The target is an antibiotic biosynthesis monooxygenase from Actinomycetes.

Target sequence: MSQNPVVVTAVFQFRPDARDRVRDALRAAAARVHEEPGCELYALHEAEDRLVLVEKWASRRALDTHSAATAVRDLHARVDDLLLAPAEVTVLSPVPSGRPDRGAL

Starting nanobody, numbered sequentially along the chain: QVQLQESGGGLVQAGGSLRLSCAASGRGRTLLQMGWFRKAPGKEREFVAAINYALDEIYYADSVKGRFAFSRDNAKNTVYLQMNSLKPEDTAVYYCVALFARPLSPYAETLTYYWGQGTQVTVSS

Predicted starting complex, target first:
């Protein structure tokens, strides 16, 4: 195995009147990101005051390529001034455990 | 603490040139990308140019290719944008943007985009 997958969580705490604009931007980004090399998961979730992405990338290099790609650049251009704070993006190393279908993404 | 210090904006006539600079610092962090976005009145913010240090690649928006040249001084964590053949439609506030990684552990890190305060570029006809 030449590379290890990475998992990412990204949290977008939107300004009170910006939920729909942030959600629309993230949905548009997701459609483009799903076609990027090495994207294994890019799944959007919504809460009362934030939107959350859970992501899986085939390798760190795939994530680095994504972070420079047009989909994510357009996303930041549309949303960064609509957030209460910079997006909280955390890169994680998987620790698979237990049943493969329940203990790994 | 991350700091971005941008400079070099101003007023210039069409066809003229300006050079923007941005110096980035962040103790305990790794600089992954630096670049420029711009915001013109009545328009959405748009990407201009950036470097991805992890891939050692420089990117340009189609609207500026051939006219703008991106360069860097890695010893100073500084990037430059040489803007030539300027047009009135290049008038905008130009923002330096940097992506930093901060290690949490050997297995986890956070990534944060930081935006500068912006520098005005005005191109008169």
């Amino acid at each position: 195995m030449s590379q290890n997958p990475v998992v990412v969580t990204a949290v977008f705490q939107f300004r009170p009147d910006a939920r729909d604009r942030v959600r629309d931007a993230l949905r548009a980004a997701a459609a483009r990101v799903h076609e990027e090399p090495g994207c294994e998961l890019y799944a959007l979730h919504e809460a009362e005051d934030r939107l959350v992405l859970v992501e899986k990338w085939a390798s760190r290099r795939a994530l680095d390529t994504h972070s420079a790609a047009t989909a994510v650049r357009d996303l930041h251009a549309r949303v960064d001034d609509l957030l209460l704070a910079p997006a909280e993006v955390t890169v994680l190393s998987p620790v698979p455990s237990g049943r493969p279908d329940r203990g790994a993404l | 603490q991350v700091q971005l210090q941008e400079s070099g904006g101003g007023l210039v006539q069409a066809g003229g040139s300006l050079r923007l600079s941005c110096a980035a610092s962040g103790r305990g962090r790794t600089l992954l990308q630096m670049g420029w976005f711009r915001k013109a009145p009545g328009k959405e913010r748009e990407f201009v140019a950036a470097i991805n240090y992890a891939l050692d690649e420089i990117y340009y928006a189609d609207s500026v290719k051939g006219r703008f040249a991106f360069s860097r001084d890695n010893a100073k964590n500084t990037v430059y944008l040489q803007m030539n053949s300027l047009k009135p439609e290049d008038t905008a506030v130009y923002y330096c943007v940097a992506l930093f990684a901060r290690p949490l552990s050997p297995y986890a890190e956070t990534l944060t985009y930081y935006w500068g305060q912006g520098t005005q570029v005005t191109v008169s006809s």

All structures here are modeled, and every effect on binding is a prediction rather than a measurement.

Per the model, the binder mutations Y59W+A108Y probably lower affinity. In CDR2, W59 keeps the tyrosine's contact with target A68 and adds target R73. In CDR3, A108 only grazes target V91 and L92, whereas Y108 rests against T90 and L92. Binder Q33 loses its contact with target A68, hinting that the extra bulk disturbs the fit.

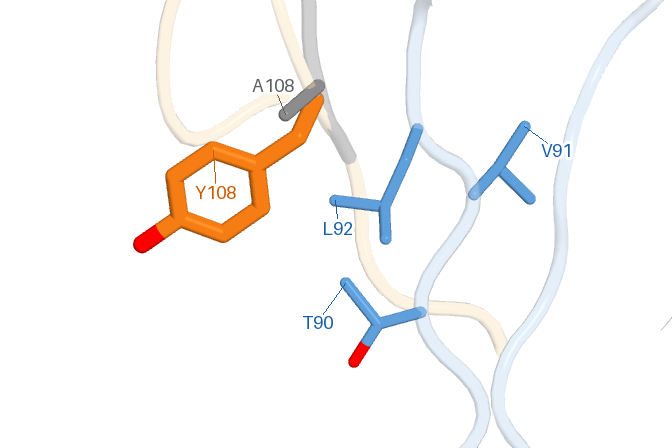
A108Y beside target T90, V91 and L92, with the old side chain gray, the new one orange and target residues blue. In every panel, a dashed line is a polar contact in that particular model; the text follows the consensus of the predictions, so the two can differ.

The next mutation is Y107F, in CDR3, and the predicted outcome is essentially no change. Both residues hydrogen-bond to target S93 through their backbone, so the hydroxyl appears dispensable. Binder L55 loses contact with target D64, and the starting sequence remains the working design.

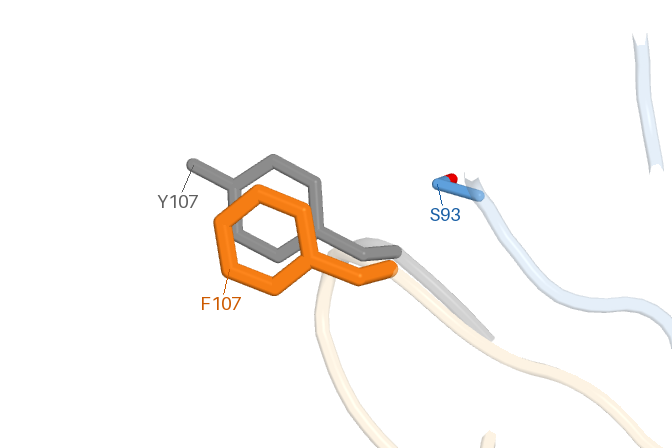
Y107F beside target S93.

When L55T+E109N+Y113I is examined, predicted binding is greatly diminished. Originally, binder L55 lies against target R61, D64 and T65; E109 forms a salt bridge with target R60 and pairs with the V91 backbone; and Y113 engages target S67 and H76. The mutant cannot be placed reliably, plausibly because several supports are removed at once.

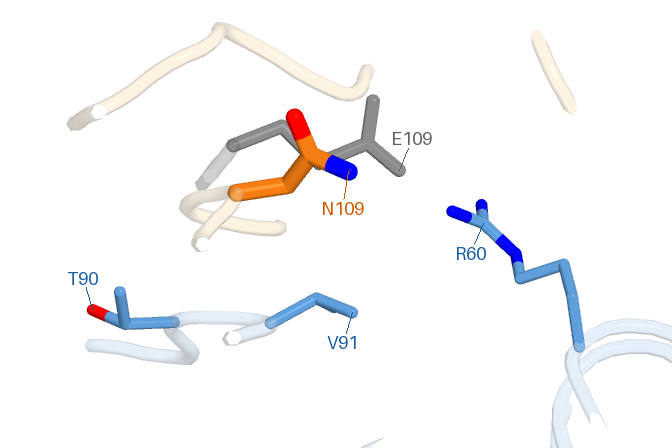
E109N near target R60, T90 and V91, with the mutant laid onto the earlier design's pose.

The predicted consequence of Y113W is strengthened binding. The CDR3 tyrosine hydrogen-bonds to the backbone of target S67 and leans on target H76. Tryptophan gives up the S67 bond but both stays against H76 and hydrogen-bonds to it, suggesting that a broad ring with an NH donor suits this histidine. Although binder L55 loses contact with target D64, Y113W enters the working design.

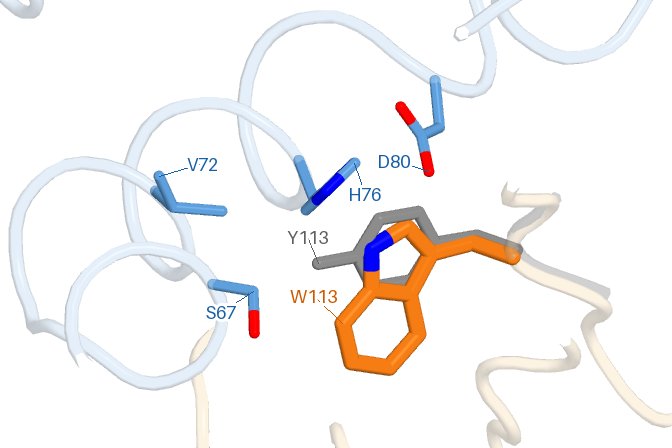
Y113W among target S67, V72, H76 and D80.

In the N52T+L55I mutant, modeled recognition is poorer than in the working design. Within CDR2, T52 keeps the contact with target A68 but lacks the asparagine's hydrogen bond to the target D64 backbone, and I55 no longer holds target R61 and T65. Binder Q33, A54 and Y59 also lose interactions, outweighing, it seems, a new contact between binder W115 and target A77. The β-branched side chains may fit this helix poorly.

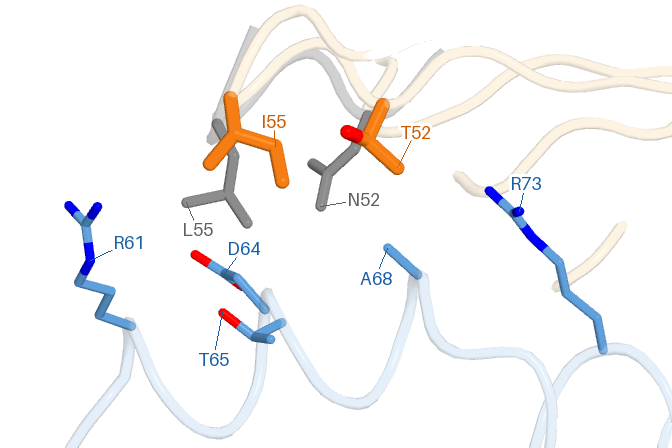
N52T+L55I near target R61, D64, T65, A68 and R73.

According to the model, A108Y alone probably lowers affinity sharply. The tyrosine again settles against target T90 and L92, but neighboring binder Y107 loses its backbone-to-backbone hydrogen bond with target S93. A large ring here seems to pry CDR3 from the end of the target strand.

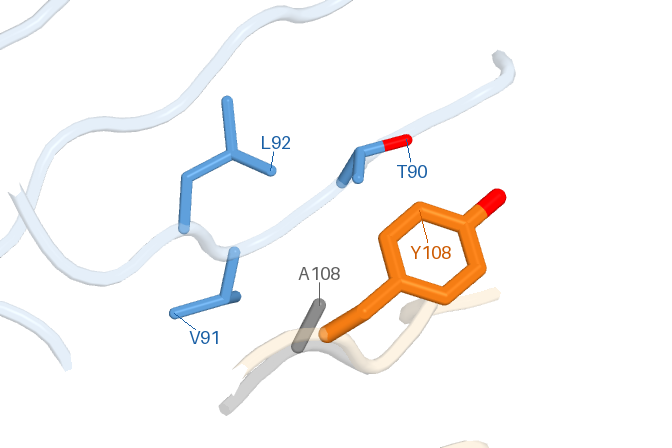
A108Y beside target T90, V91 and L92.

CDR3 next receives Y107F+A108N+T112N, and the predicted outcome is a steep decline. No dependable complex emerges. Since Y107F was tolerated alone, suspicion falls on the asparagines, which replace the small A108 and the T112 that sits against target P86.

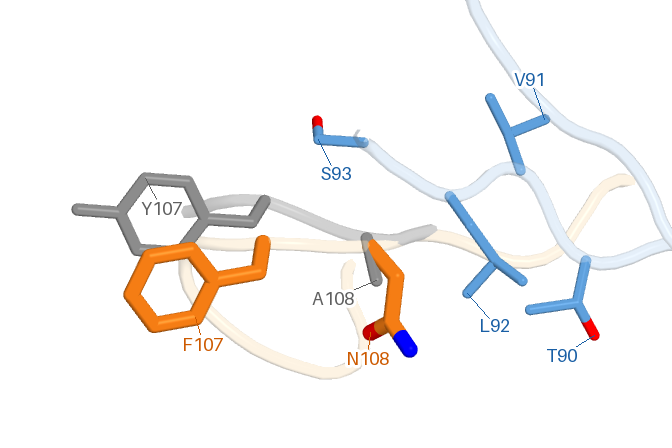
Y107F+A108N near target T90, V91, L92 and S93.

With L32R+P103K, predicted binding is enhanced. In CDR1, L32 only brushes target R60, whereas R32 forms a salt bridge with target D64, albeit close to the like charge of R60. Binder position 103 has no stable target contact before or after. The bridge is the likelier cause, though it is not tested alone, and both mutations are carried forward.

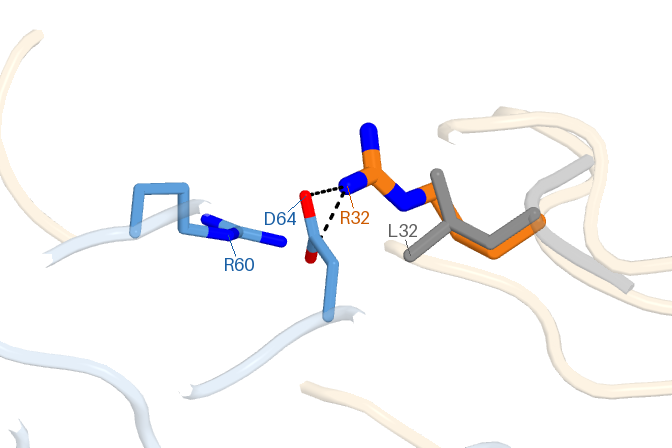
L32R beside target R60 and D64.

The expected consequence of Y59V+L99M is roughly preserved binding. V59 gives up the tyrosine's contact with target A68 and only skims target R73, while M99 in CDR3 firms up a marginal contact with target S67. The effects may cancel, or both may be minor. The working design is unchanged.

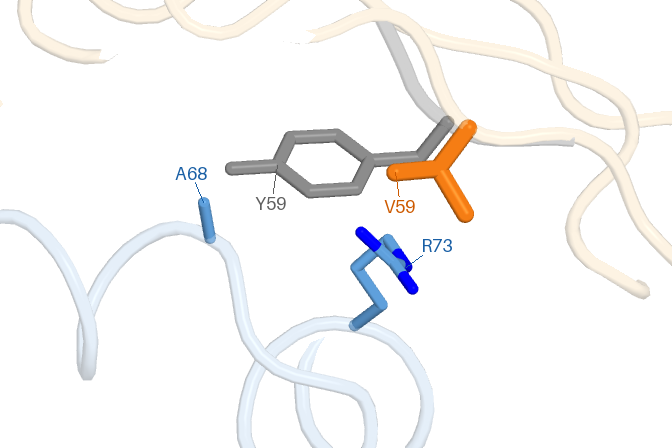
Y59V near target A68 and R73.

In the L55T+E109Y+W113N mutant, predicted recognition is far poorer than in the working design. The model finds no convincing arrangement. The mutations shorten binder L55, remove the charge that pairs with target R60 and take away the ring against target H76, and their shares cannot be separated.

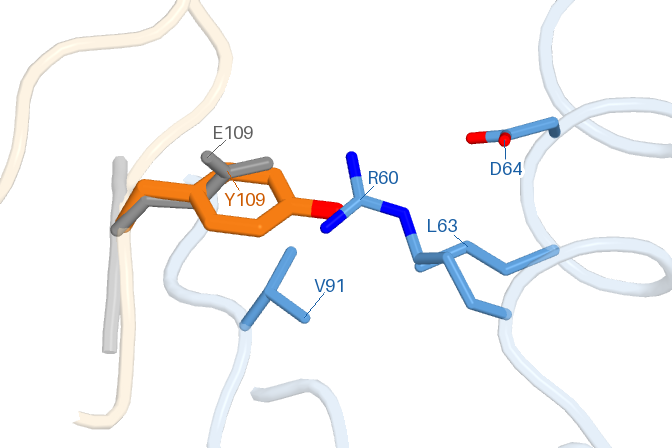
E109Y near target R60, L63, D64 and V91, with the mutant laid onto the earlier design's pose.

By the model's estimate, R32Q+E109Q+L111K probably lowers affinity greatly. The pose again becomes uncertain. The glutamines cannot form the salt bridges to target D64 and R60, and lysine puts a charge where binder L111 nestles against the hydrophobic target V89 and V91. Any of these could contribute.

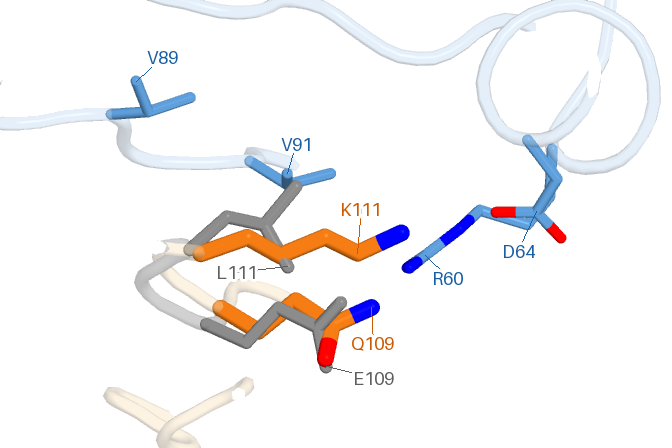
L111K+E109Q near target R60, D64, V89 and V91, with the mutant laid onto the earlier design's pose.

The binder is next given L55I+Y107D, and the predicted outcome is a large decline. I55 retains only glancing contact with target R61 and T65, where leucine covers both along with D64. D107 keeps the backbone bonds to target S93 and adds contact with it. The weakened helix contact may matter, as may the lost ring, but the contacts do not account for so large a drop.

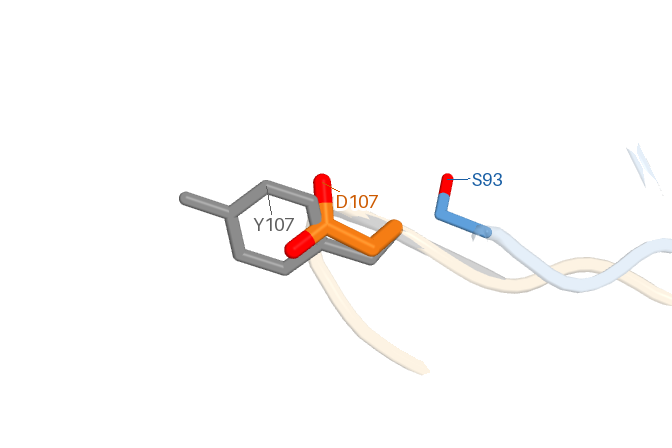
Y107D beside target S93.

When R29L+Q33D+L104I is examined, modeled binding is enhanced. In CDR1, D33 trades the glutamine's hydrogen bonds to target S67 and its contact with A68 for a salt bridge to target R73. Binder position 29 still has no stable contact, and 104 still only grazes target T90. Framework R45 gains hydrogen bonds to the backbone of target H76 and A77, while binder N52 loses its bond to target D64 and L55 its contact with target R61. The new charge pair plausibly drives the gain, but it is not isolated. All three mutations join the working design.

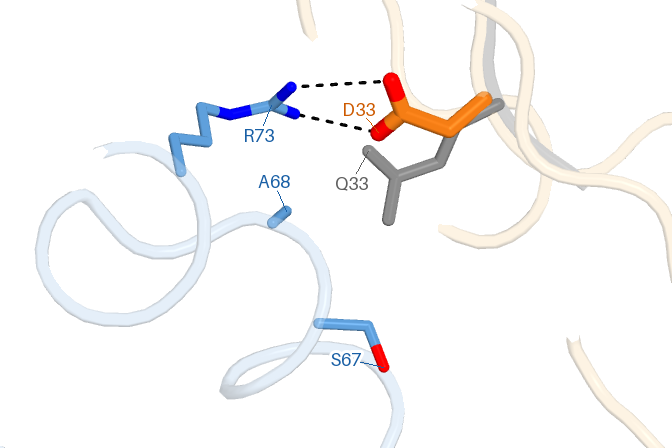
Q33D among target S67, A68 and R73.

The predicted consequence of N52Q+A54S+T110K is much weakened binding. Q52 keeps the contact with target A68 and adds hydrogen bonds to target S67 and the D64 backbone. However, S54 loosens the alanine's contact with D64, and binder R45 loses its bond to target H76. Binder position 110 stays marginal beside target V89 and T90. These mixed changes leave the size of the loss unexplained.

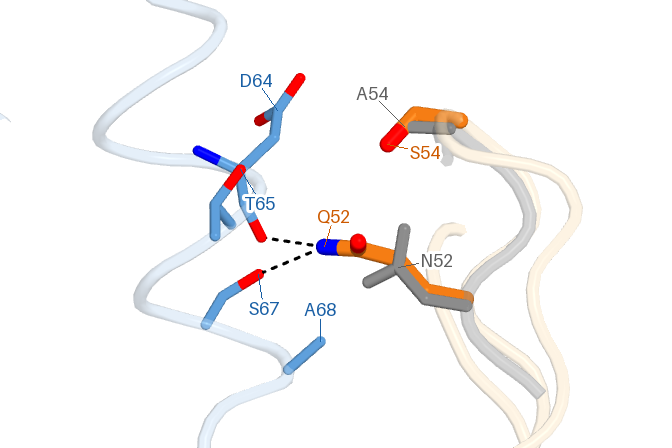
N52Q+A54S near target D64, T65, S67 and A68.

In the L55K+Y107T mutant, computed recognition falls far below that of the working design. K55 leaves target D64, despite their opposite charges, and merely brushes target T65. T107 keeps the backbone bonds to target S93 and adds contact there. Farther away, binder D33 loses its bridge to target R73 and R45 its bond to target H76, suggesting a wider shift in the fit.

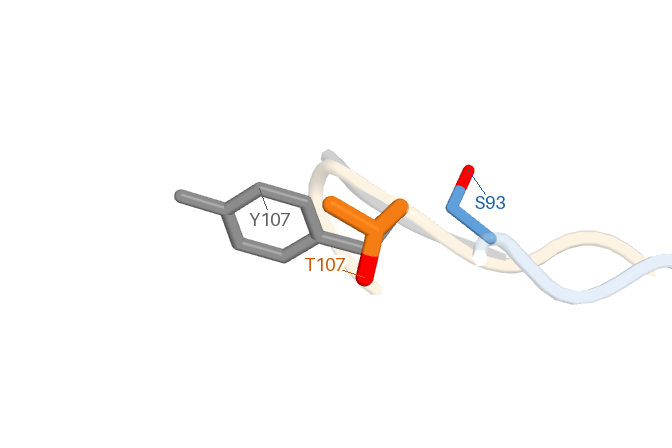
Y107T beside target S93.

Per the model, A50V+Y59W probably lowers affinity severely. V50 in CDR2 makes only faint contact with target A68 and R73, little more than alanine does, and W59 meets A68 as tyrosine does. Binder N52, L55 and T110 gain interactions, but the D33 bridge to target R73 disappears, as do the links from binder R45 to target H76 and D81. Added bulk may crowd R73 away from its partner.

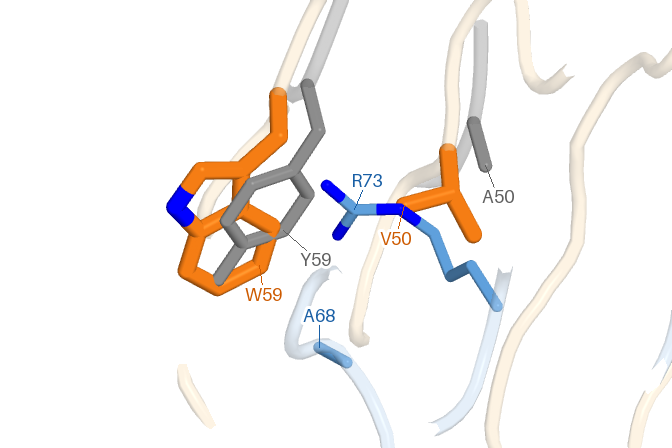
Y59W+A50V near target A68 and R73.

The binder then receives L55M+I104L+A108S, and the predicted outcome is a large decline. M55 exchanges the contact with target D64 for a slight one with T65, L104 drifts from target T90, and S108 stays as marginal as alanine. Binder Y59 gains contact with target R73, but R45 loses its bonds to target H76 and A77, which may account for part of the drop.

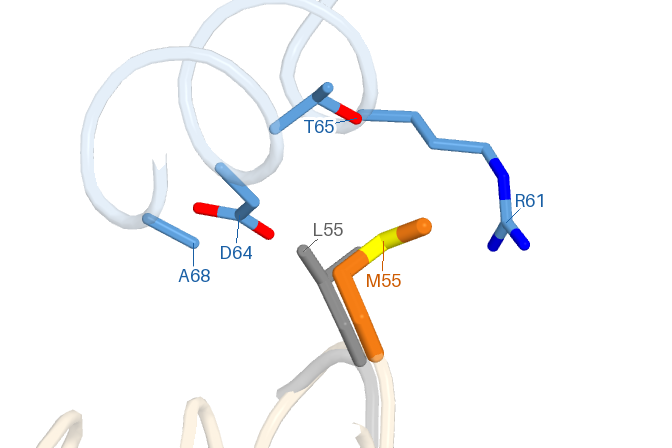
L55M near target R61, D64, T65 and A68.

The best design overall carries R29L+L32R+Q33D+P103K+L104I+Y113W. It has a confidently modeled interface and is predicted to bind far better than the starting nanobody.

Final sequence: QVQLQESGGGLVQAGGSLRLSCAASGRGLTLRDMGWFRKAPGKEREFVAAINYALDEIYYADSVKGRFAFSRDNAKNTVYLQMNSLKPEDTAVYYCVALFARKISPYAETLTWYWGQGTQVTVSS

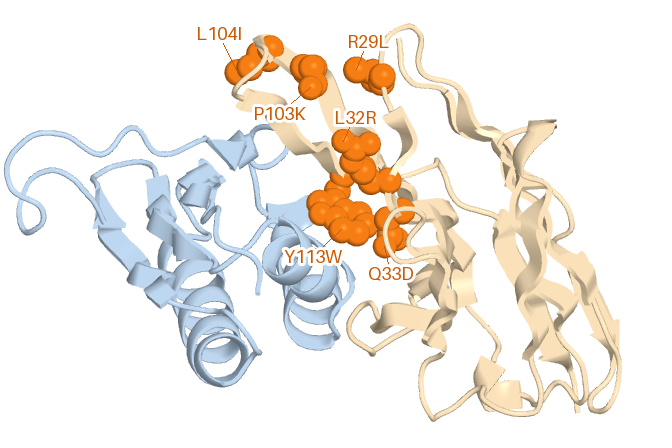
The final complex, with the target pale blue, the binder pale orange and the side chains that differ from the start as orange spheres.

The predictions favor a binder that grips both the target's strand and its helices. Along the strand, binder Y107, E109 and L111 make backbone hydrogen bonds to target S93, V91 and V89, with T112 against target P86. This stretch appears to want an aromatic at 107, a small alanine at 108, an acid at 109 for target R60 and a hydrophobic residue at 111, although 109 and 111 are changed only in combinations.

On the helices, the clearest predicted preference is tryptophan at binder 113, against target H76. An acid at binder 33 complements target R73, which also meets framework F37 and F47. Framework R45 bonds to the backbone of target H76 and A77 and forms a salt bridge with D81, while framework W115 hydrogen-bonds to target D80. Arginine at binder 32 accompanies a predicted gain, though its bridge to target D64 is absent from the final model.

The predictions disfavor a bulky ring at binder 108, added bulk at 50 and 59 together, and combinations that strip away the salt bridges. Leucine is the safest choice at binder 55, since every mutant replacing it fares worse, though always alongside other mutations. Extra local contacts do not appear to pay when the strand pairing or the interactions of binder D33 and R45 are lost.